Side-chain changes in a minibinder designed against a bacterial cytidine deaminase

The target, a bacterial cytidine deaminase, has the sequence: MTEVVVPDVLLGLARQARENAYAPYSRFLVGAALVTRDGRQFTGCNVENASYGLCNCAERTALFAAVAAGCRPGDFAAIAVIGDTPSPISPCGACRQVMSELCDDTMPVWLGNLTGAVQETTVQTLLPGSFRLAG

The starting design is a minibinder of 93 residues: GLKVKLDDDKGIIEIEYKDRERSFVFIRTDRGRFFTIRFKDNKLKLHYKNKNKDIKKDIVIDLKKHDKVVIDLDDDVKLDVDPKKNVVRIKIN

Computed backbone of the complex, before any changes:
Amino acid sequence: MTEVVVPDVLLGLARQARENAYAPYSRFLVGAALVTRDGRQFTGCNVENASYGLCNCAERTALFAAVAAGCRPGDFAAIAVIGDTPSPISPCGACRQVMSELCDDTMPVWLGNLTGAVQETTVQTLLPGSFRLAG
Amino acid sequence: GLKVKLDDDKGIIEIEYKDRERSFVFIRTDRGRFFTIRFKDNKLKLHYKNKNKDIKKDIVIDLKKHDKVVIDLDDDVKLDVDPKKNVVRIKIN
């Protein structure tokens, strides 16, 4: 049995995960799908809170789930993010910082919307010169 | 950008790529084999893992060269890269 994951498959998983979002306050649903170099897949969706500082985005949900499952920096191969936006979705600054912490600078990031628009980019391109601590 | 053709009976996975800059494919097969192929800067970067044999290989191939490249990833797994045809083939015996 052979499993193949290409950008369209990963974007499709992100779109499915988006349907689980808990966003009663903004009504803005976002999904994310992450694949590791050894083939494990993790999904996430945004989860809002009435205290807005406690809201969690789809990208962070997927990445935190992966770390909780034992993944470490260097294990991630790609991430896709989808939202209902006129152009491909733009990750927030907090999600860009978390991706920069956990993912290789060159890791591909596919950003999509519900009409099929796709932007291919990388972690480094999304947050050039990101904050990092040595060691 | 990517077309993937599978011939499970012959153990052939063929990847036809159009873009050498931002393409990605992940492949998992039986017997604990994993392939991550990324295209960037006219290079193919392959991460091969076999969990059952505790094998891990990272390979970088410069696609600007016109020569065909054949690499044994495992005793029963070959990587065949043809930059002239924009094709990568994985053969599993």

The site includes the target's N-terminal strand, E3 to V5, with which the binder's third strand pairs through backbone hydrogen bonds. Nearby on the target lie a nonpolar patch formed by V35, A78, P108 and W110, a charged turn at R37 and D38, and the acidic E120. All structures and effects on binding described here are computed, not measured. Each trial alters the parent sequence, meaning the best binder design so far, and is compared with it.

The first trial makes the change F26R. Binder F26, in the third strand, forms a backbone hydrogen bond with target V5 and rests against target V5, D38 and G39. The variant is a poorer predicted binder and is set aside. It cannot be placed reliably on the target, perhaps because a charged group is costly to bury beside a valine.

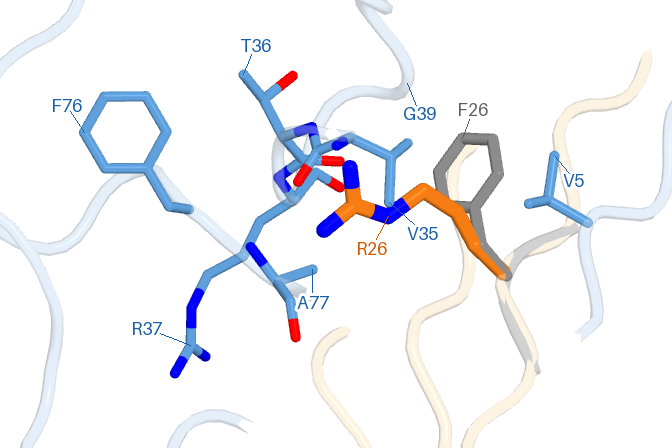
F26R overlaid on the parent's pose near target V5, R37 and G39, with the old side chain gray, the new one orange and target residues blue. Throughout, dashed lines are the polar contacts of just the one model drawn; a bond that most other predictions lack is treated as absent in the text.

R28K alters a residue that pairs with the backbone of target E3, lies against its side chain and forms a salt bridge with it. The result is neither a better nor a poorer predicted binder, and the parent sequence stands. Lysine keeps only the backbone bond, which suggests that the salt bridge adds little here.

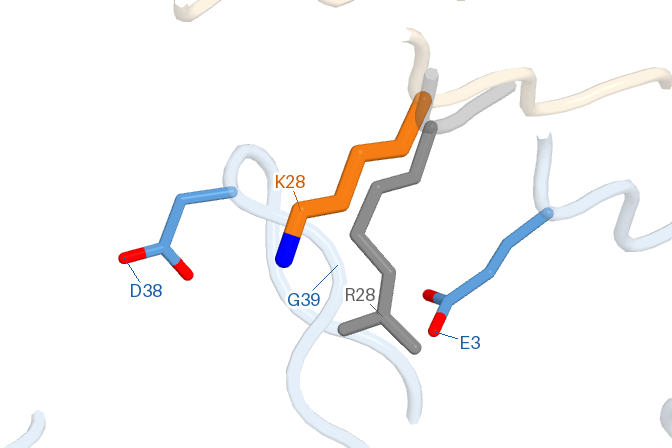
R28K beside target E3, D38 and G39.

The next trial combines R22K/F24Y/I27L/T36D. In the parent sequence, R22 touches target E120, F24 covers the nonpolar patch, I27 meets target V4, and T36 hydrogen-bonds to the backbone of target R37. Together the changes give a poorer predicted binder and are dropped. No dependable pose emerges. A hydroxyl on the nonpolar patch or an aspartate near target D38 could be unfavorable, but their effects cannot be separated.

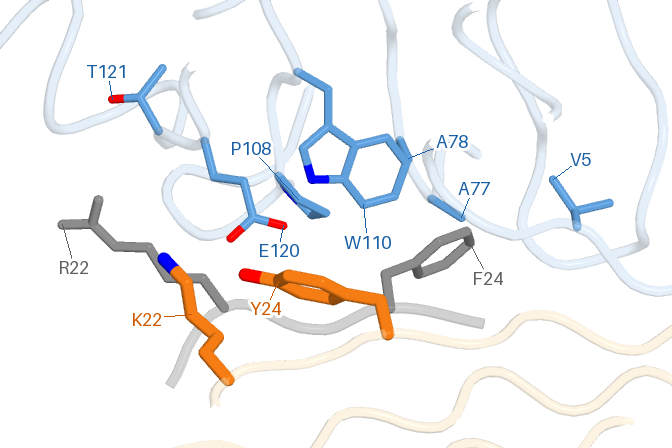
F24Y and R22K with target A78, P108, W110 and E120.

V25A/F26L/R28K/T29N rewrites much of the third strand, where V25 contacts target V6, F26 and R28 pair with target V5 and E3, and T29 grazes target M1 and T2. This is a far better predicted binder and becomes the parent sequence. Both backbone pairings survive, L26 rests against target V5 and R37, and A25 and N29 make only light contact. Binder R22 also gains a salt bridge with target D8 and contacts with target P7 and V118. Smaller side chains may let the strand settle more favorably, although this trial credits no single change.

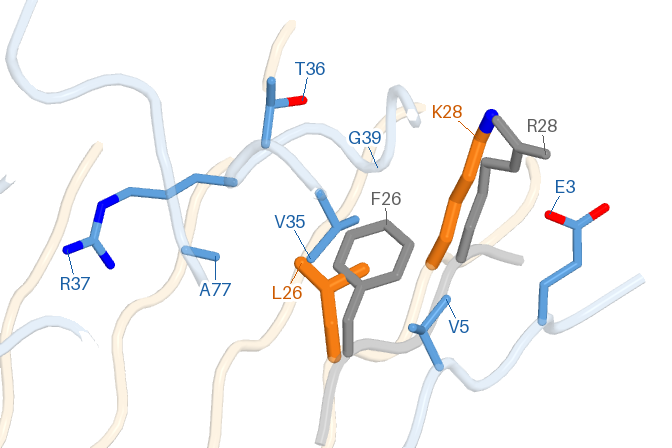
F26L and R28K with target E3, V5, R37 and G39.

I13L changes a second-strand residue that has no persistent contact with the target. A far poorer predicted binder results, so isoleucine stays. Leucine makes no lasting contact either, while binder D8 loses a hydrogen bond to target T2. Direct contacts do not explain so large an effect; the different branching may disturb the binder's own packing.

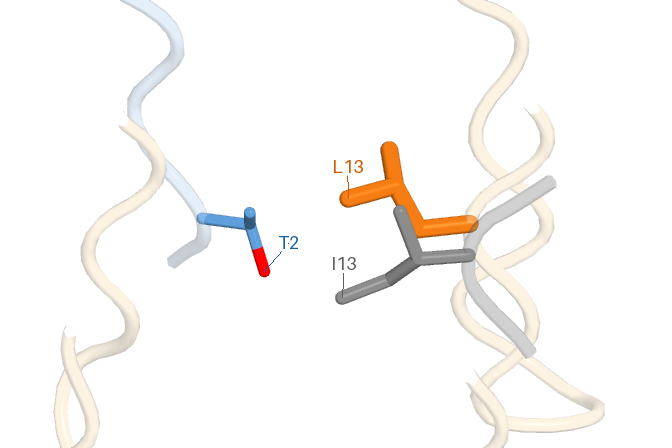
I13L shown with target T2.

In V4D/E21S/I27V/K28V, binder V4 and I27 both start against target V4, E21 brushes target V118 and E120, and K28 pairs with target E3. The combination is a much poorer predicted binder and is discarded. It has no well-defined position on the target. Placing a charge in the nonpolar cluster around target V4 while shortening I27 is a plausible cause, though the other changes may contribute.

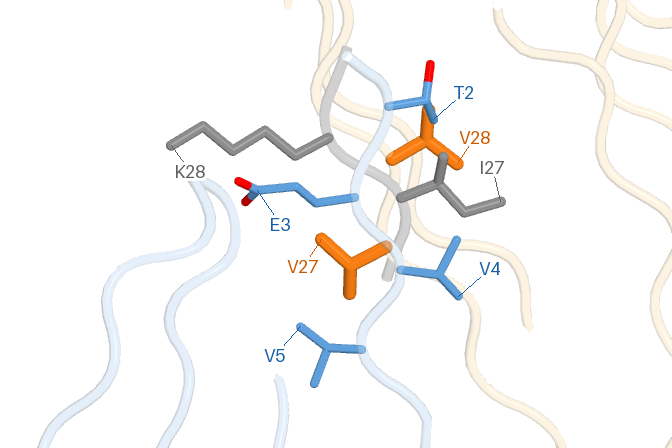
I27V and K28V overlaid on the parent's pose along target T2 to V5.

L26F restores the original residue at a position where leucine pairs with target V5 and touches target V5 and R37. The reversal makes a far poorer predicted binder, and leucine is retained. With phenylalanine the complex is no longer modelled reliably. This isolates a preference for leucine in the present background, possibly because the rigid ring fits badly once the strand has settled.

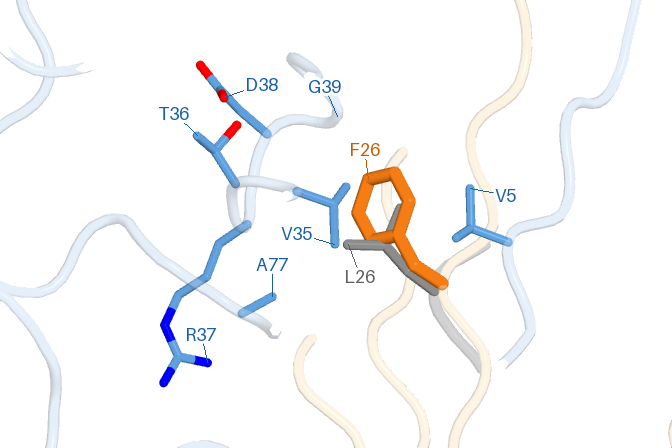
L26F among target V5, V35, R37 and G39.

E21K reverses the charge of a binder loop residue that only skims target V118 and E120. The variant is a far poorer predicted binder and is not kept. Lysine finds no stable partner, although target E120 might be expected to attract it. The contacts leave this unexplained; one possibility is that a positive charge beside binder R22 unsettles the loop.

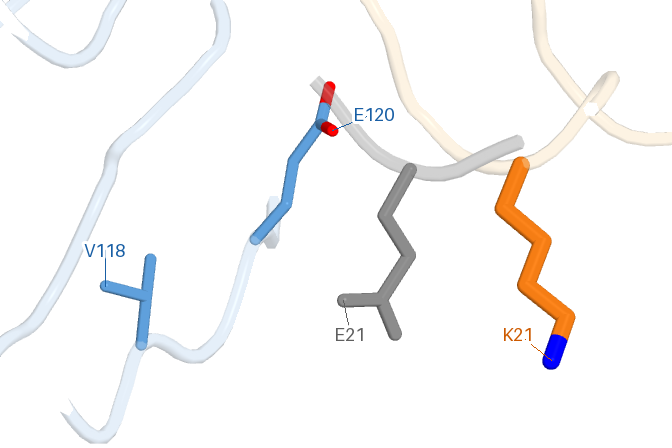
E21K near target V118 and E120.

F34V shrinks a fourth-strand residue that lies against target D38. It yields a better predicted binder and is carried forward. Valine keeps that contact and binder K51 now reaches target D38 too, while binder L26 and D30 lose their packing against target R37 and M1, respectively. The smaller side chain may leave more room for the target's turn to approach.

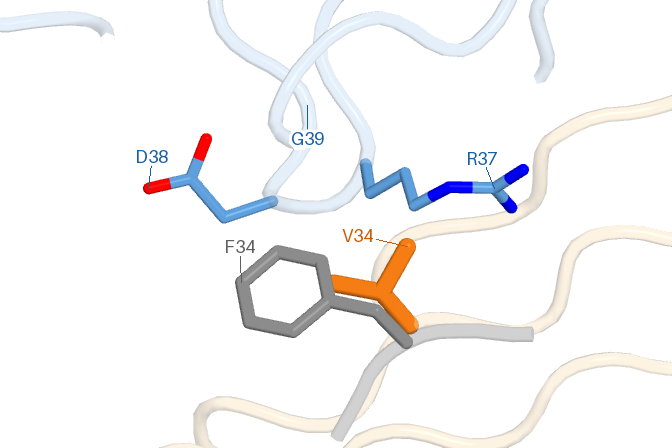
F34V facing target R37, D38 and G39.

F24Y, now made alone, adds a hydroxyl to the third-strand ring that sits on target P7, A78, P108 and W110. The outcome is a much poorer predicted binder, leaving the parent sequence unchanged. No trustworthy pose is found. The hydroxyl probably lacks either space or a hydrogen-bond partner in these nonpolar surroundings.

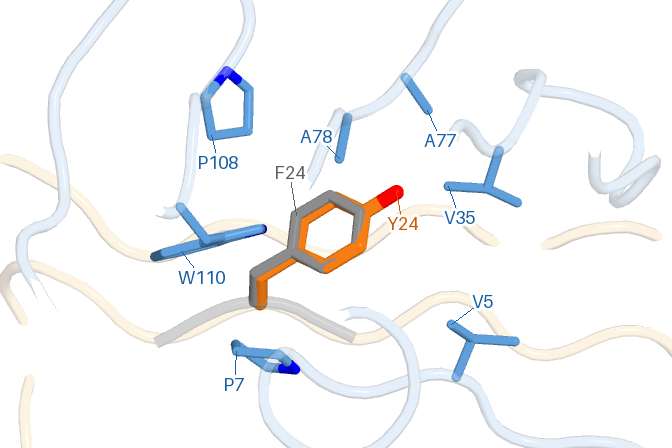
F24Y among target P7, A78, P108 and W110.

D30L replaces a loop aspartate that hydrogen-bonds to the backbone of target M1. This variant is a far poorer predicted binder and is dropped. Leucine lies against target T2, and binder K28 gains a salt bridge with target E3 and a bond to the backbone of target G39. However, binder R22, F24 and K51 lose contact with target W110, P108 and D38, respectively. Removing the polar anchor may shift the binder, tightening one end of the interface at the expense of the other.

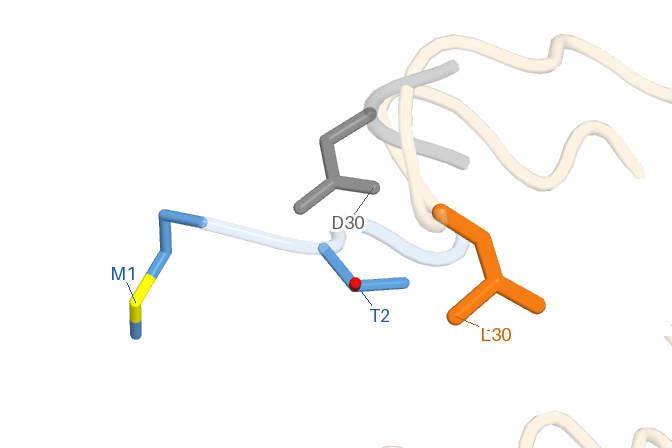
D30L beside target M1 and T2.

V4I/L26G/K28R/D30S alters residues along the target's N-terminus. Binder V4 touches target V4, L26 pairs with target V5 and contacts target V35 and G39, K28 bonds to the backbones of target E3 and D38, and D30 bonds to target M1. These changes produce a far poorer predicted binder, and none is kept. Strand pairing persists and R28 forms a salt bridge with target E3, but G26 offers no side-chain packing, I4 and S30 hardly reach the target, and F24 leaves target P108. Backbone pairing thus seems insufficient without the surrounding contacts.

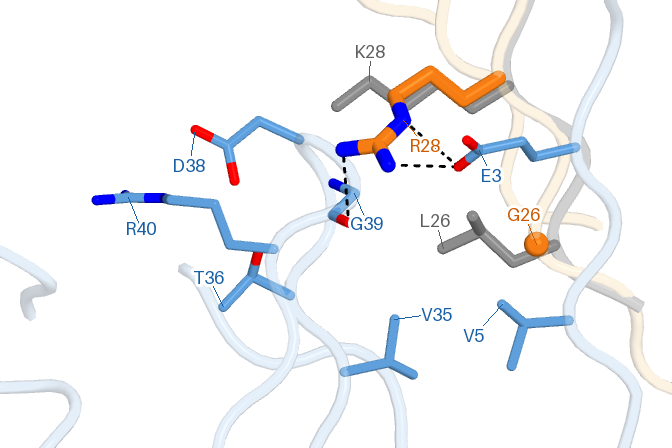
K28R and L26G with target E3, V5, V35 and G39.

E21D shortens the loop glutamate, which lightly touches target E120. As a predicted binder the variant is about equal to the parent sequence, which is retained. Aspartate makes the same marginal contact. Set beside E21K, this suggests that charge matters more than length at this position.

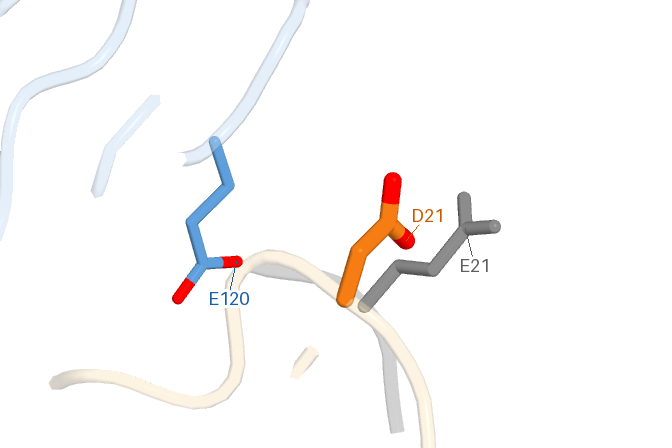
E21D next to target E120.

R38F changes a fourth-strand arginine that hydrogen-bonds to the backbone of target T106, lies on target P108 and forms a salt bridge with target E120. It gives a much poorer predicted binder, so arginine remains. The ring contacts target A77 and P108 but cannot replace the polar interactions, and binder R22 loses its contacts with target P7, D8 and W110. Arginine probably suits this rim of the patch because it combines a nonpolar stem with a hydrogen-bonding tip.

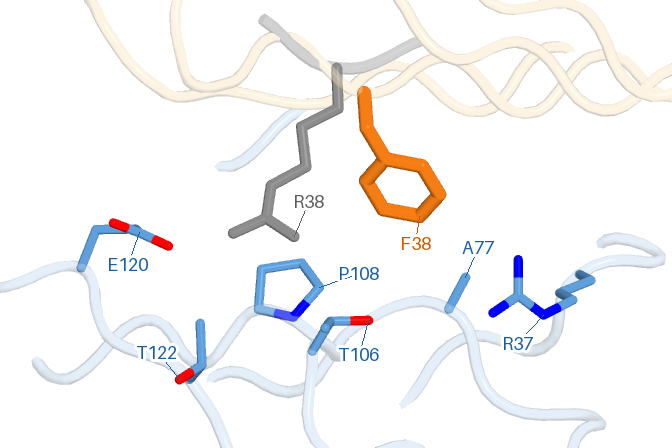
R38F with target A77, T106, P108 and E120.

L6M/E21D/A25S/K51R spans the interface. Binder L6 contacts target T2 and V4, E21 grazes target E120, A25 grazes target V5 and V6, and K51 leans on target D38. The set makes a far poorer predicted binder and is rejected. Its placement is too uncertain to assign contacts. Since E21D alone has little effect, the cause probably involves the other changes, singly or in combination.

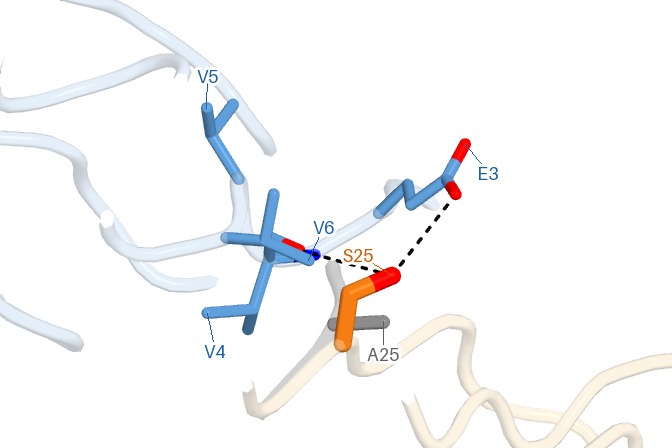
A25S alongside target E3 to V6.

F24M puts a flexible nonpolar chain in place of the ring on target P7, A78, P108 and W110. Methionine makes the design a far poorer predicted binder, and phenylalanine stays. Only the contacts with target A78 and W110 remain, while binder R22 loses target P7 and D8, and binder K51 loses target D38. Together with F24Y, this suggests that the patch favors a broad, flat side chain without a polar group.

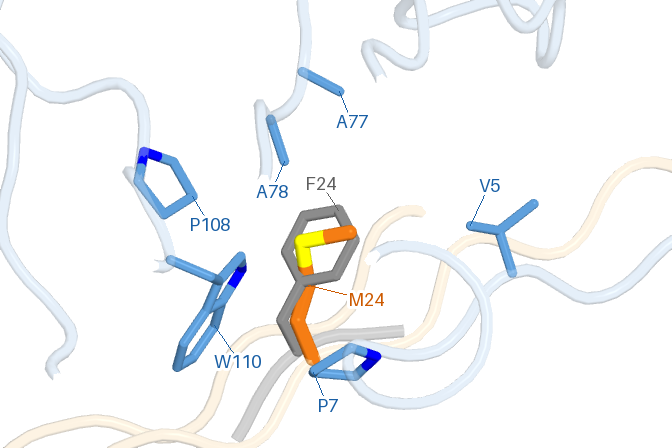
F24M among target P7, A78, P108 and W110.

K49L replaces a fifth-strand lysine that scarcely reaches target D38. The variant is a better predicted binder and becomes the parent sequence. Leucine packs against target D38 in place of binder K51, and binder L26 and D30 regain their packing with target R37 and M1. Although lysine would seem the natural partner for aspartate, a close fit appears to be worth more here than a loosely placed charge.

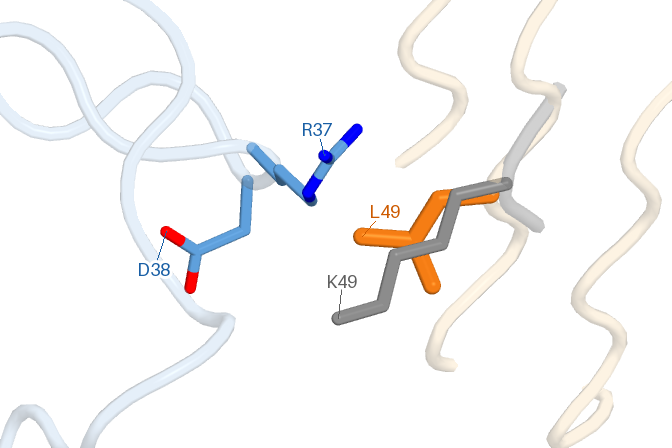
K49L beside target R37 and D38.

The best design overall carries V25A/F26L/R28K/T29N/F34V/K49L. It is a far better predicted binder than the starting design, and its interface is modelled with confidence. Its sequence is: GLKVKLDDDKGIIEIEYKDRERSFALIKNDRGRVFTIRFKDNKLKLHYLNKNKDIKKDIVIDLKKHDKVVIDLDDDVKLDVDPKKNVVRIKIN

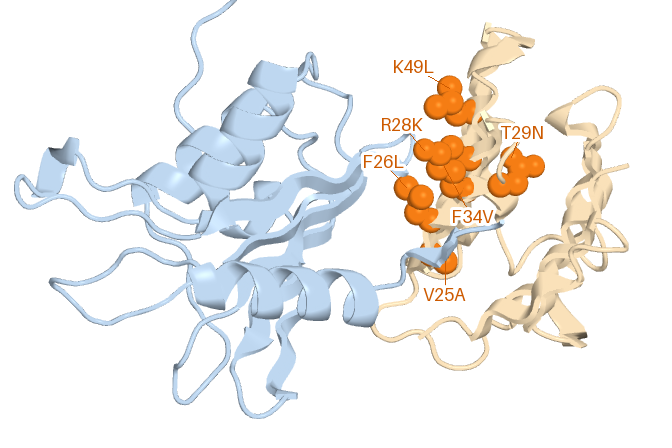
The final complex, with the target pale blue, the binder pale orange and side chains that differ from the start as orange spheres.

Against this target, the predictions favor a binder strand that pairs with target V5 and E3 through positions 26 and 28, supported by well-fitted nonpolar side chains. Binder position 24 is best as phenylalanine on the patch around target P108 and W110, and position 26 as leucine, while binder V4 and I27 cover target V4. Lysine and arginine perform alike at position 28 where compared alone. Against target D38, the predictions prefer valine at binder position 34 and leucine at 49, with binder K51 supplying a salt bridge in the final model.

Around this center they favor polar anchors: binder R22 at target D8 and E120, binder R38 at the backbone of target T106, and binder D30 at that of target M1. They also favor keeping binder I13 and an acidic residue at 21, although neither makes much contact with the target. The changes they disfavor include tyrosine or methionine at 24, arginine or phenylalanine at 26, lysine at 21, and the nonpolar replacements tried at 30 and 38.